# Designing a minibinder against a PemK family transcriptional regulator

Our target is a bacterial PemK family transcriptional regulator: MKRGEIRWYIFRSPDKRRPVLILTRNEVIDHLNEIIVVPVTRTIRAITTEVVLTSDDGMPVTCALNFDHVSLAQRDRIRQTLCSLPESRWPEVRRALLVACGFVDQETR

We start from this minibinder: QIDISEALDEVLNAPDDRASIRAALRRLREAFREAVAAGEKDVEFTFKIVEASAKKYRGQPDGEEIIAEIKEDIRKQ

Everything we say about structures and binding here comes from computational prediction, not from measurement.

## The polar rim around target R17 and Q80

We begin with L8I/D42Y, and the binder is predicted to end up binding worse. In the parent sequence, binder D42 forms salt bridges with target R18 and R42, while binder L8 grazes target Q80. The variant cannot be placed reliably, perhaps because tyrosine lacks the charge, though either mutation could be responsible.

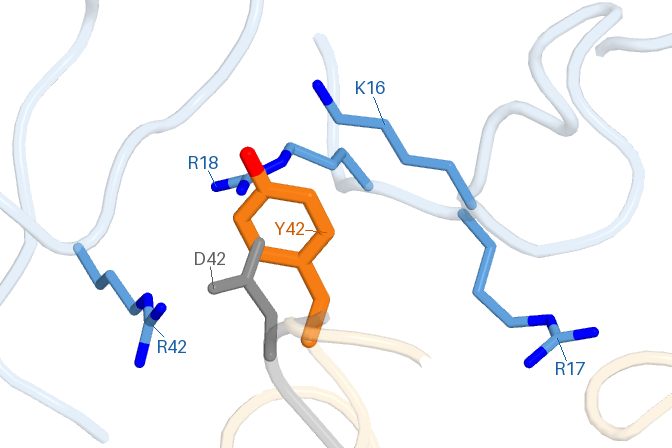
D42Y overlaid on the parent's pose, with the old side chain gray, the new one orange, and target K16, R17, R18 and R42 blue. Dashes in these pictures mark polar contacts in a single prediction; the description keeps to bonds found in a majority of the models.

In this binder, D3W reduces predicted binding. The loop aspartate pairs with target R17, and with tryptophan there, no dependable pose emerges. That suggests bulk cannot substitute for this charge pair.

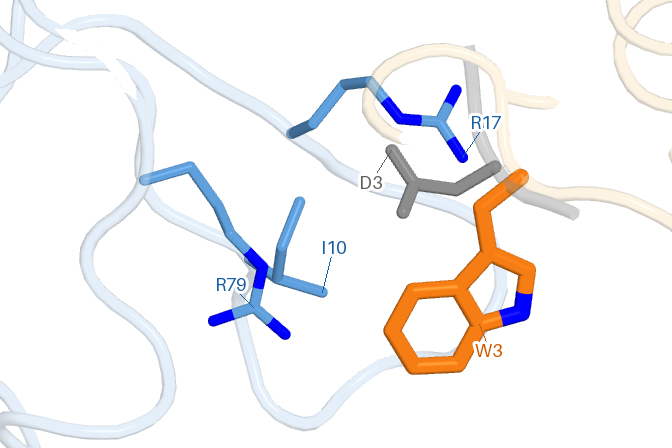
D3W overlaid on the parent's pose, near target I10, R17 and R79.

The modelled interaction between the target and the E6W/F45I/A52I variant suffers. In the parent, binder F45 rests against target R42, V61 and C63, binder A52 meets target P60, and binder E6 brushes target R79. With the new pose uncertain, we cannot single out a cause.

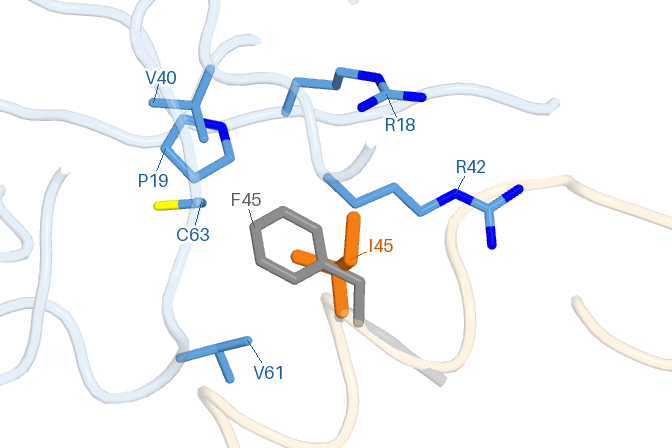
F45I overlaid on the parent's pose, near target P19, R42, V61 and C63.

As for I4V, we expect the binder to end up binding worse. This helix 1 isoleucine leans on target R17, and the variant has no convincing pose. Valine, one carbon shorter, may fall short of the arginine.

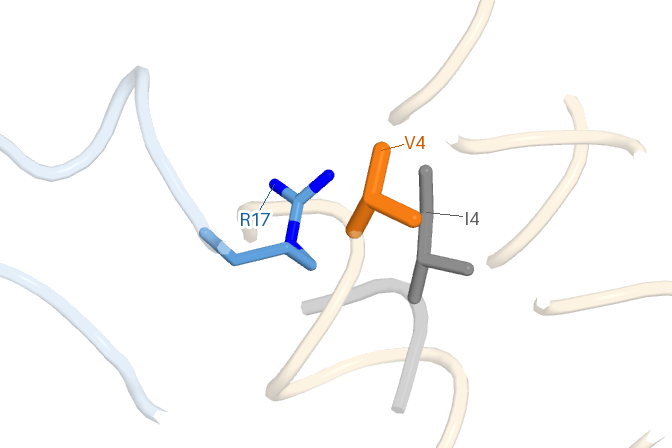
I4V beside target R17.

In the next trial, D9E/A35M reduces computed binding. Binder D9 only skims target Q80, as binder A35 does target R17. Such faint contacts don't explain why the pose becomes unreliable.

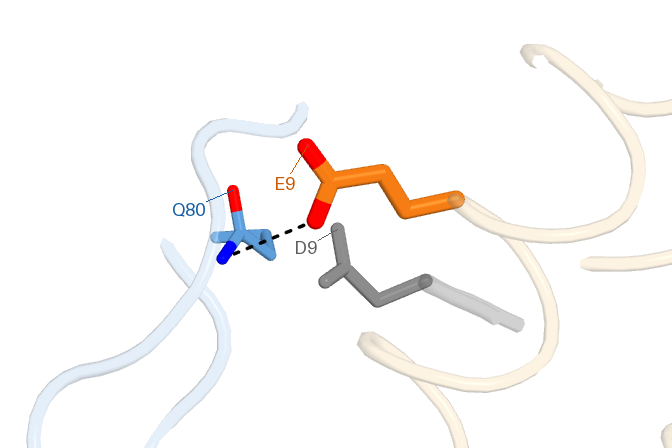
D9E beside target Q80.

## Helices 1 and 3 around target W8

The predicted interaction between the target and the I49W variant benefits. On helix 3, the isoleucine sits against target W8, P19, P60 and L82. Tryptophan keeps those partners and adds target I6, M59 and C83, so its broad ring probably fills this hydrophobic patch more completely. Binder S5 also gains a backbone hydrogen bond to target Q80. This becomes our parent sequence.

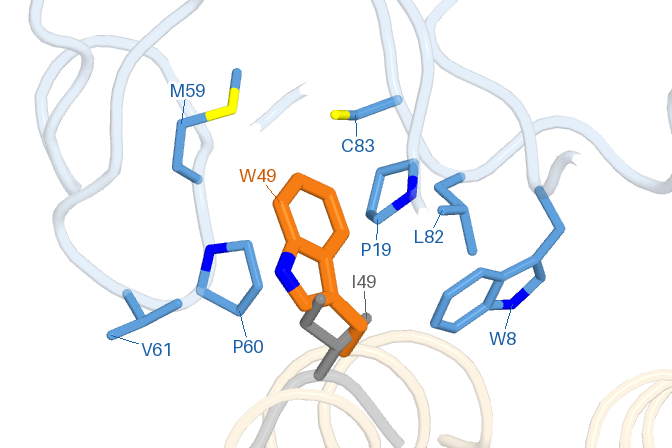
I49W among target W8, P19, M59, P60, L82 and C83.

As for S5V/E30R/E44D, the binder is predicted to end up binding far better. On helix 1, V5 keeps that backbone hydrogen bond and adds packing against target W8, I10, R17 and R79. On helix 3, D44 forms a salt bridge with target R42, where glutamate had no lasting partner. Binder position 30 makes no stable contact either way. Meanwhile, binder W49 gains target V61, and binder F45 loses target P19. V5 and D44 look like the contributors, but neither is tested alone. We carry all three mutations forward.

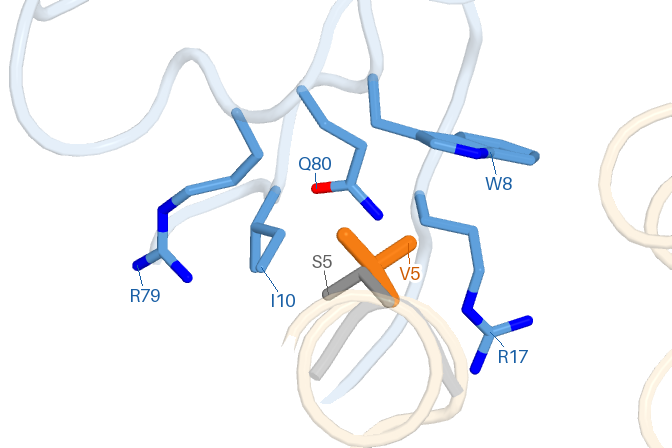
S5V among target W8, I10, R17, R79 and Q80.

In this binder, L8F reduces modelled binding. The leucine lightly touches target W8 and Q80. Phenylalanine presses against that glutamine, but binder W49 loses target V61, so extra bulk on helix 1 may disturb how helix 3 sits.

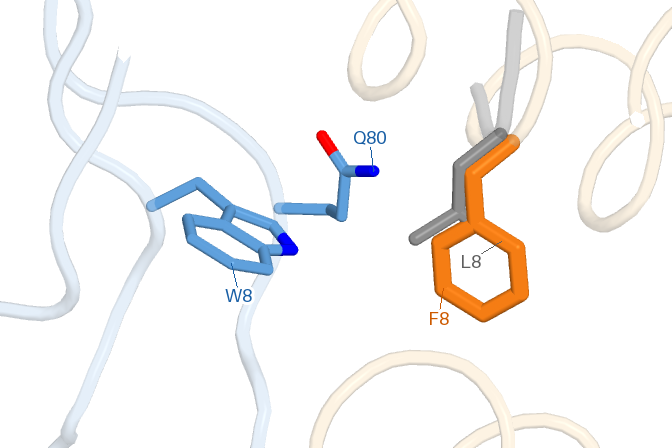
L8F beside target W8 and Q80.

The computed interaction with the W49V variant suffers. Valine keeps target W8, P60 and L82 but gives up I6, P19, M59, V61 and C83. Binder F45 picks up target P19, apparently too little to compensate for the missing ring.

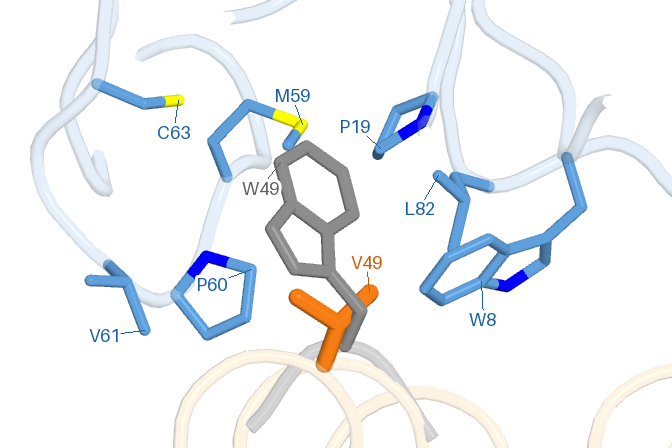
W49V among target W8, P19, M59, P60, V61 and L82.

As for I4D/K41D/W49L, we expect the binder to end up binding far worse. It loses the tryptophan over the hydrophobic patch and the isoleucine against target R17, while binder K41 has no regular partner to lose. No trustworthy pose remains. The smaller side chain at binder position 49 plausibly contributes, as with valine.

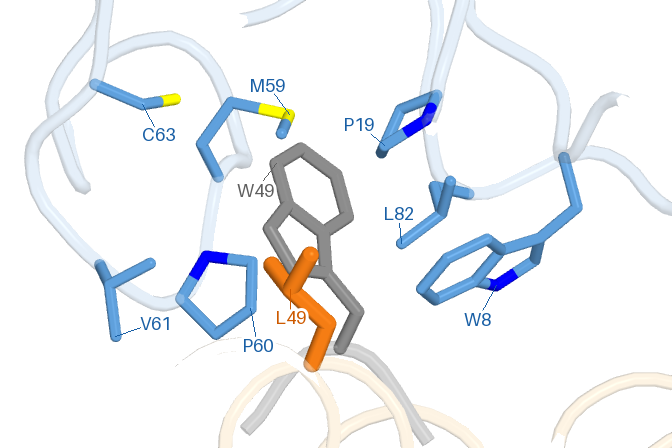
W49L among target W8, P19, M59, P60, V61 and L82.

## Helix 3, its preceding loop and the target's arginines

In this binder, E6D/D42L sharply reduces predicted binding. In the parent, binder E6 pairs with target R79 and binder D42 with target R42, but the variant's placement is uncertain. E6D preserves its charge and D42L does not, making the latter our likelier suspect.

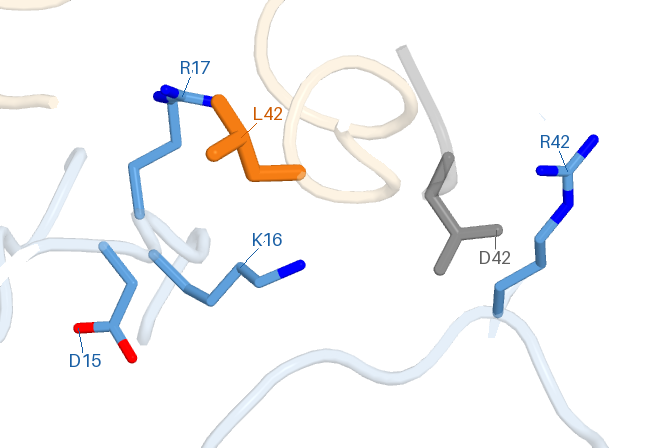
D42L overlaid on the parent's pose, near target D15, K16, R17 and R42.

The modelled interaction with the L8E/T46D/K48I variant suffers badly. Binder T46 normally lies against target W8, which binder L8 grazes, and binder K48 lies against target V61. Two new acids near a hydrophobic ring may be costly, but without a reliable pose, that remains a guess.

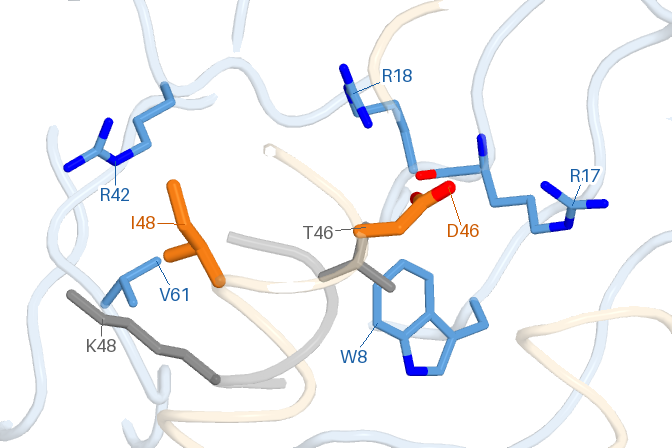
T46D and K48I near target W8, R17, R18, R42 and V61.

As for T46D/W49V, the binder is predicted to end up binding worse. Aspartate retains threonine's contact with target W8 and adds packing and a salt bridge with target R17. Valine again reaches only target W8, P60 and L82, with binder F45 taking up target P19. The new charge pair seems unable to repay the lost packing.

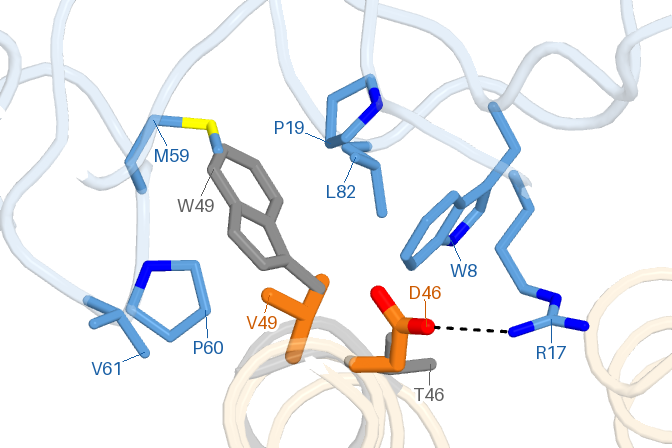
W49V and T46D among target W8, R17, P19, P60 and L82.

In the next trial, E6L/K41D/T46I greatly reduces computed binding. Binder L6 touches target R79 but cannot keep the salt bridge. Binder D41 takes up target R42 through a salt bridge and a backbone hydrogen bond, while binder D42 switches its salt bridge to target R17. Binder I46 touches target R17 as well as W8, and binder F45 gains target W8 and P19. However, binder I4 loses target R17, and binder W49 loses target I6. The new contacts appear to be worth less than those they displace.

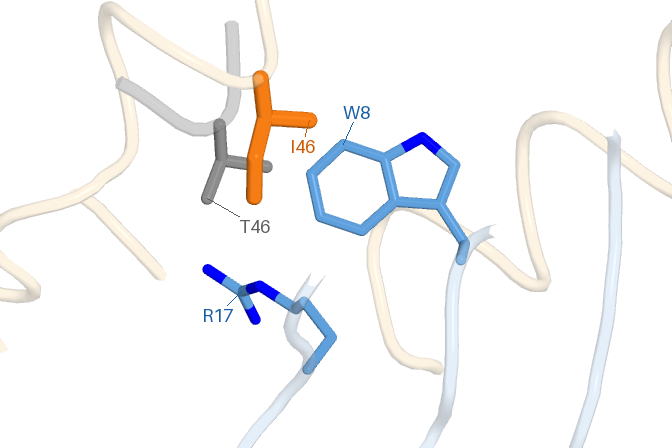
T46I beside target W8 and R17.

The predicted interaction between the target and the E6D/F45W variant benefits. Binder D6 preserves the salt bridge to target R79. At binder position 45, tryptophan keeps target R42 and V61, releases C63, and reaches P19, V40 and T41. Binder W49 takes over target C63 while giving up I6 and C83. The larger ring's wider coverage is a plausible explanation, although it is not isolated here. Both mutations enter the parent sequence.

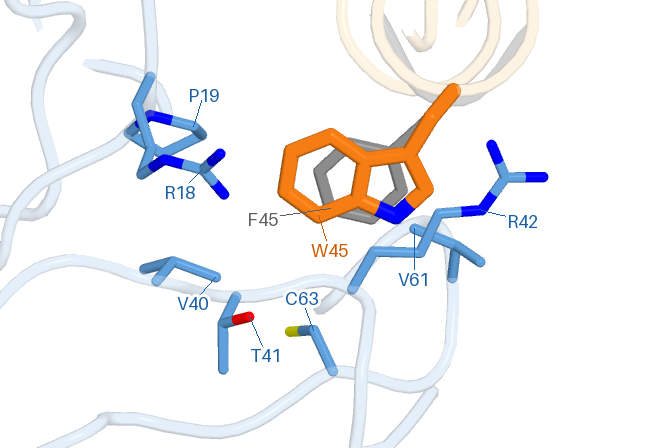
F45W among target P19, V40, T41, R42, V61 and C63.

## The periphery and the helix 3 face

As for N13F, we expect the binder to end up binding worse. Neither side chain at this helix 1 position consistently touches the target, so the contacts offer no explanation.

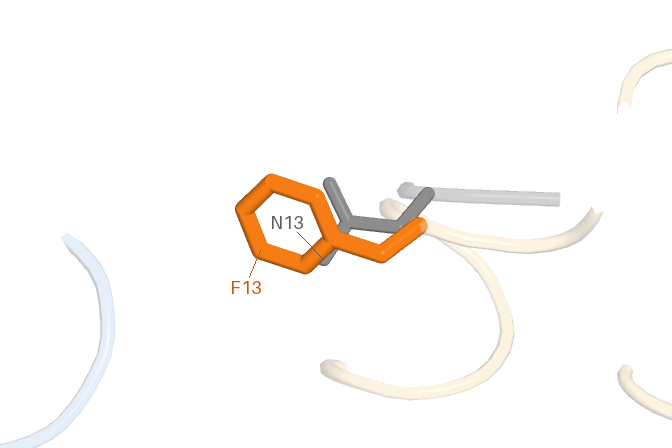
N13F, with no target residue close enough to draw.

In this binder, N13F/S53A/K71R strongly reduces modelled binding. Of the original residues, only S53 on helix 3 reaches the target, just brushing its L82. The pose becomes uncertain for reasons these contacts don't reveal.

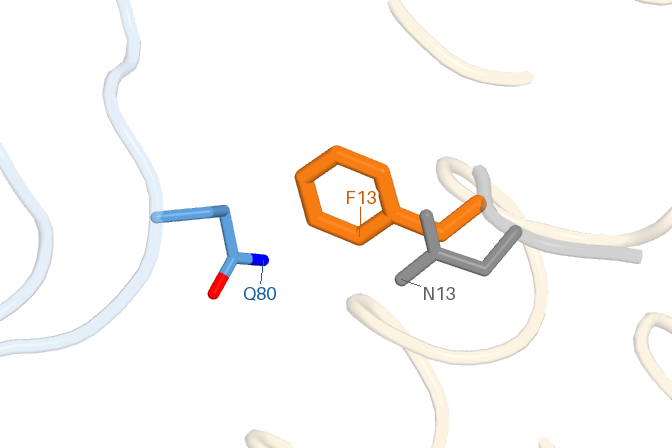
N13F overlaid on the parent's pose, with target Q80.

The computed interaction with the T46D variant suffers severely. The threonine nestles against target W8 and R17, and aspartate leaves no dependable pose. Burying a charge here may be expensive. Aspartate did pair with target R17 alongside W49V in an earlier parent, so its fit may depend on its neighbours.

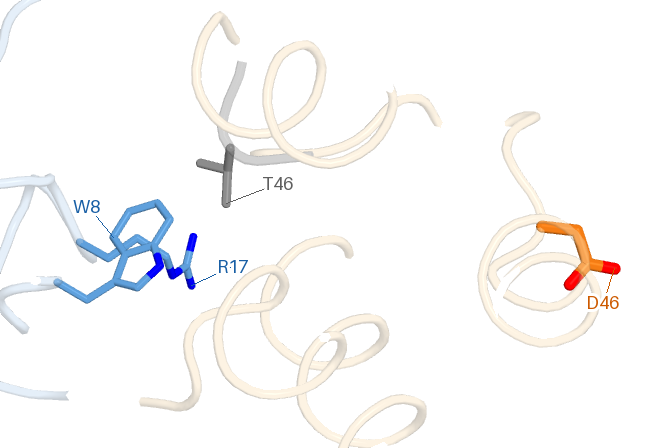
T46D overlaid on the parent's pose, beside target W8 and R17.

## The whole interface

Our best design carries S5V/E6D/E30R/E44D/F45W/I49W and is predicted to bind far better than the start: QIDIVDALDEVLNAPDDRASIRAALRRLRRAFREAVAAGEKDVDWTFKWVEASAKKYRGQPDGEEIIAEIKEDIRKQ

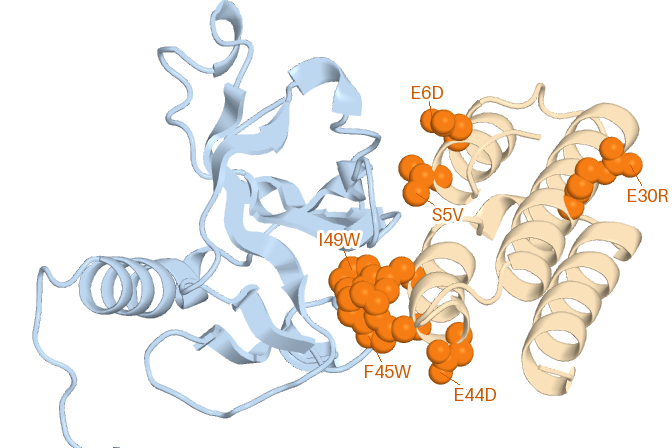
The final complex, with the target pale blue, the binder pale orange, and side chains that differ from the start as orange spheres.

So what does this target want? The predictions favor large aromatics on binder helix 3: W49 over the patch formed by target W8, P19, P60 and L82, and W45 toward target V40, T41 and V61. On helix 1, they favor isoleucine at position 4 against target R17 and a compact hydrophobe, V5, beside target W8 and I10. Support for W49 is direct, whereas V5 and W45 each arrive with other mutations.

Around that core, the predictions favor acids facing the target's arginines: binder D3 and E40 for target R17, binder D6 for target R79, and binder D42 and D44 for target R42. They argue against shrinking binder positions 4 or 49, removing the charge at 3 or 42, replacing threonine 46 with an acid, or putting phenylalanine at 8 or 13.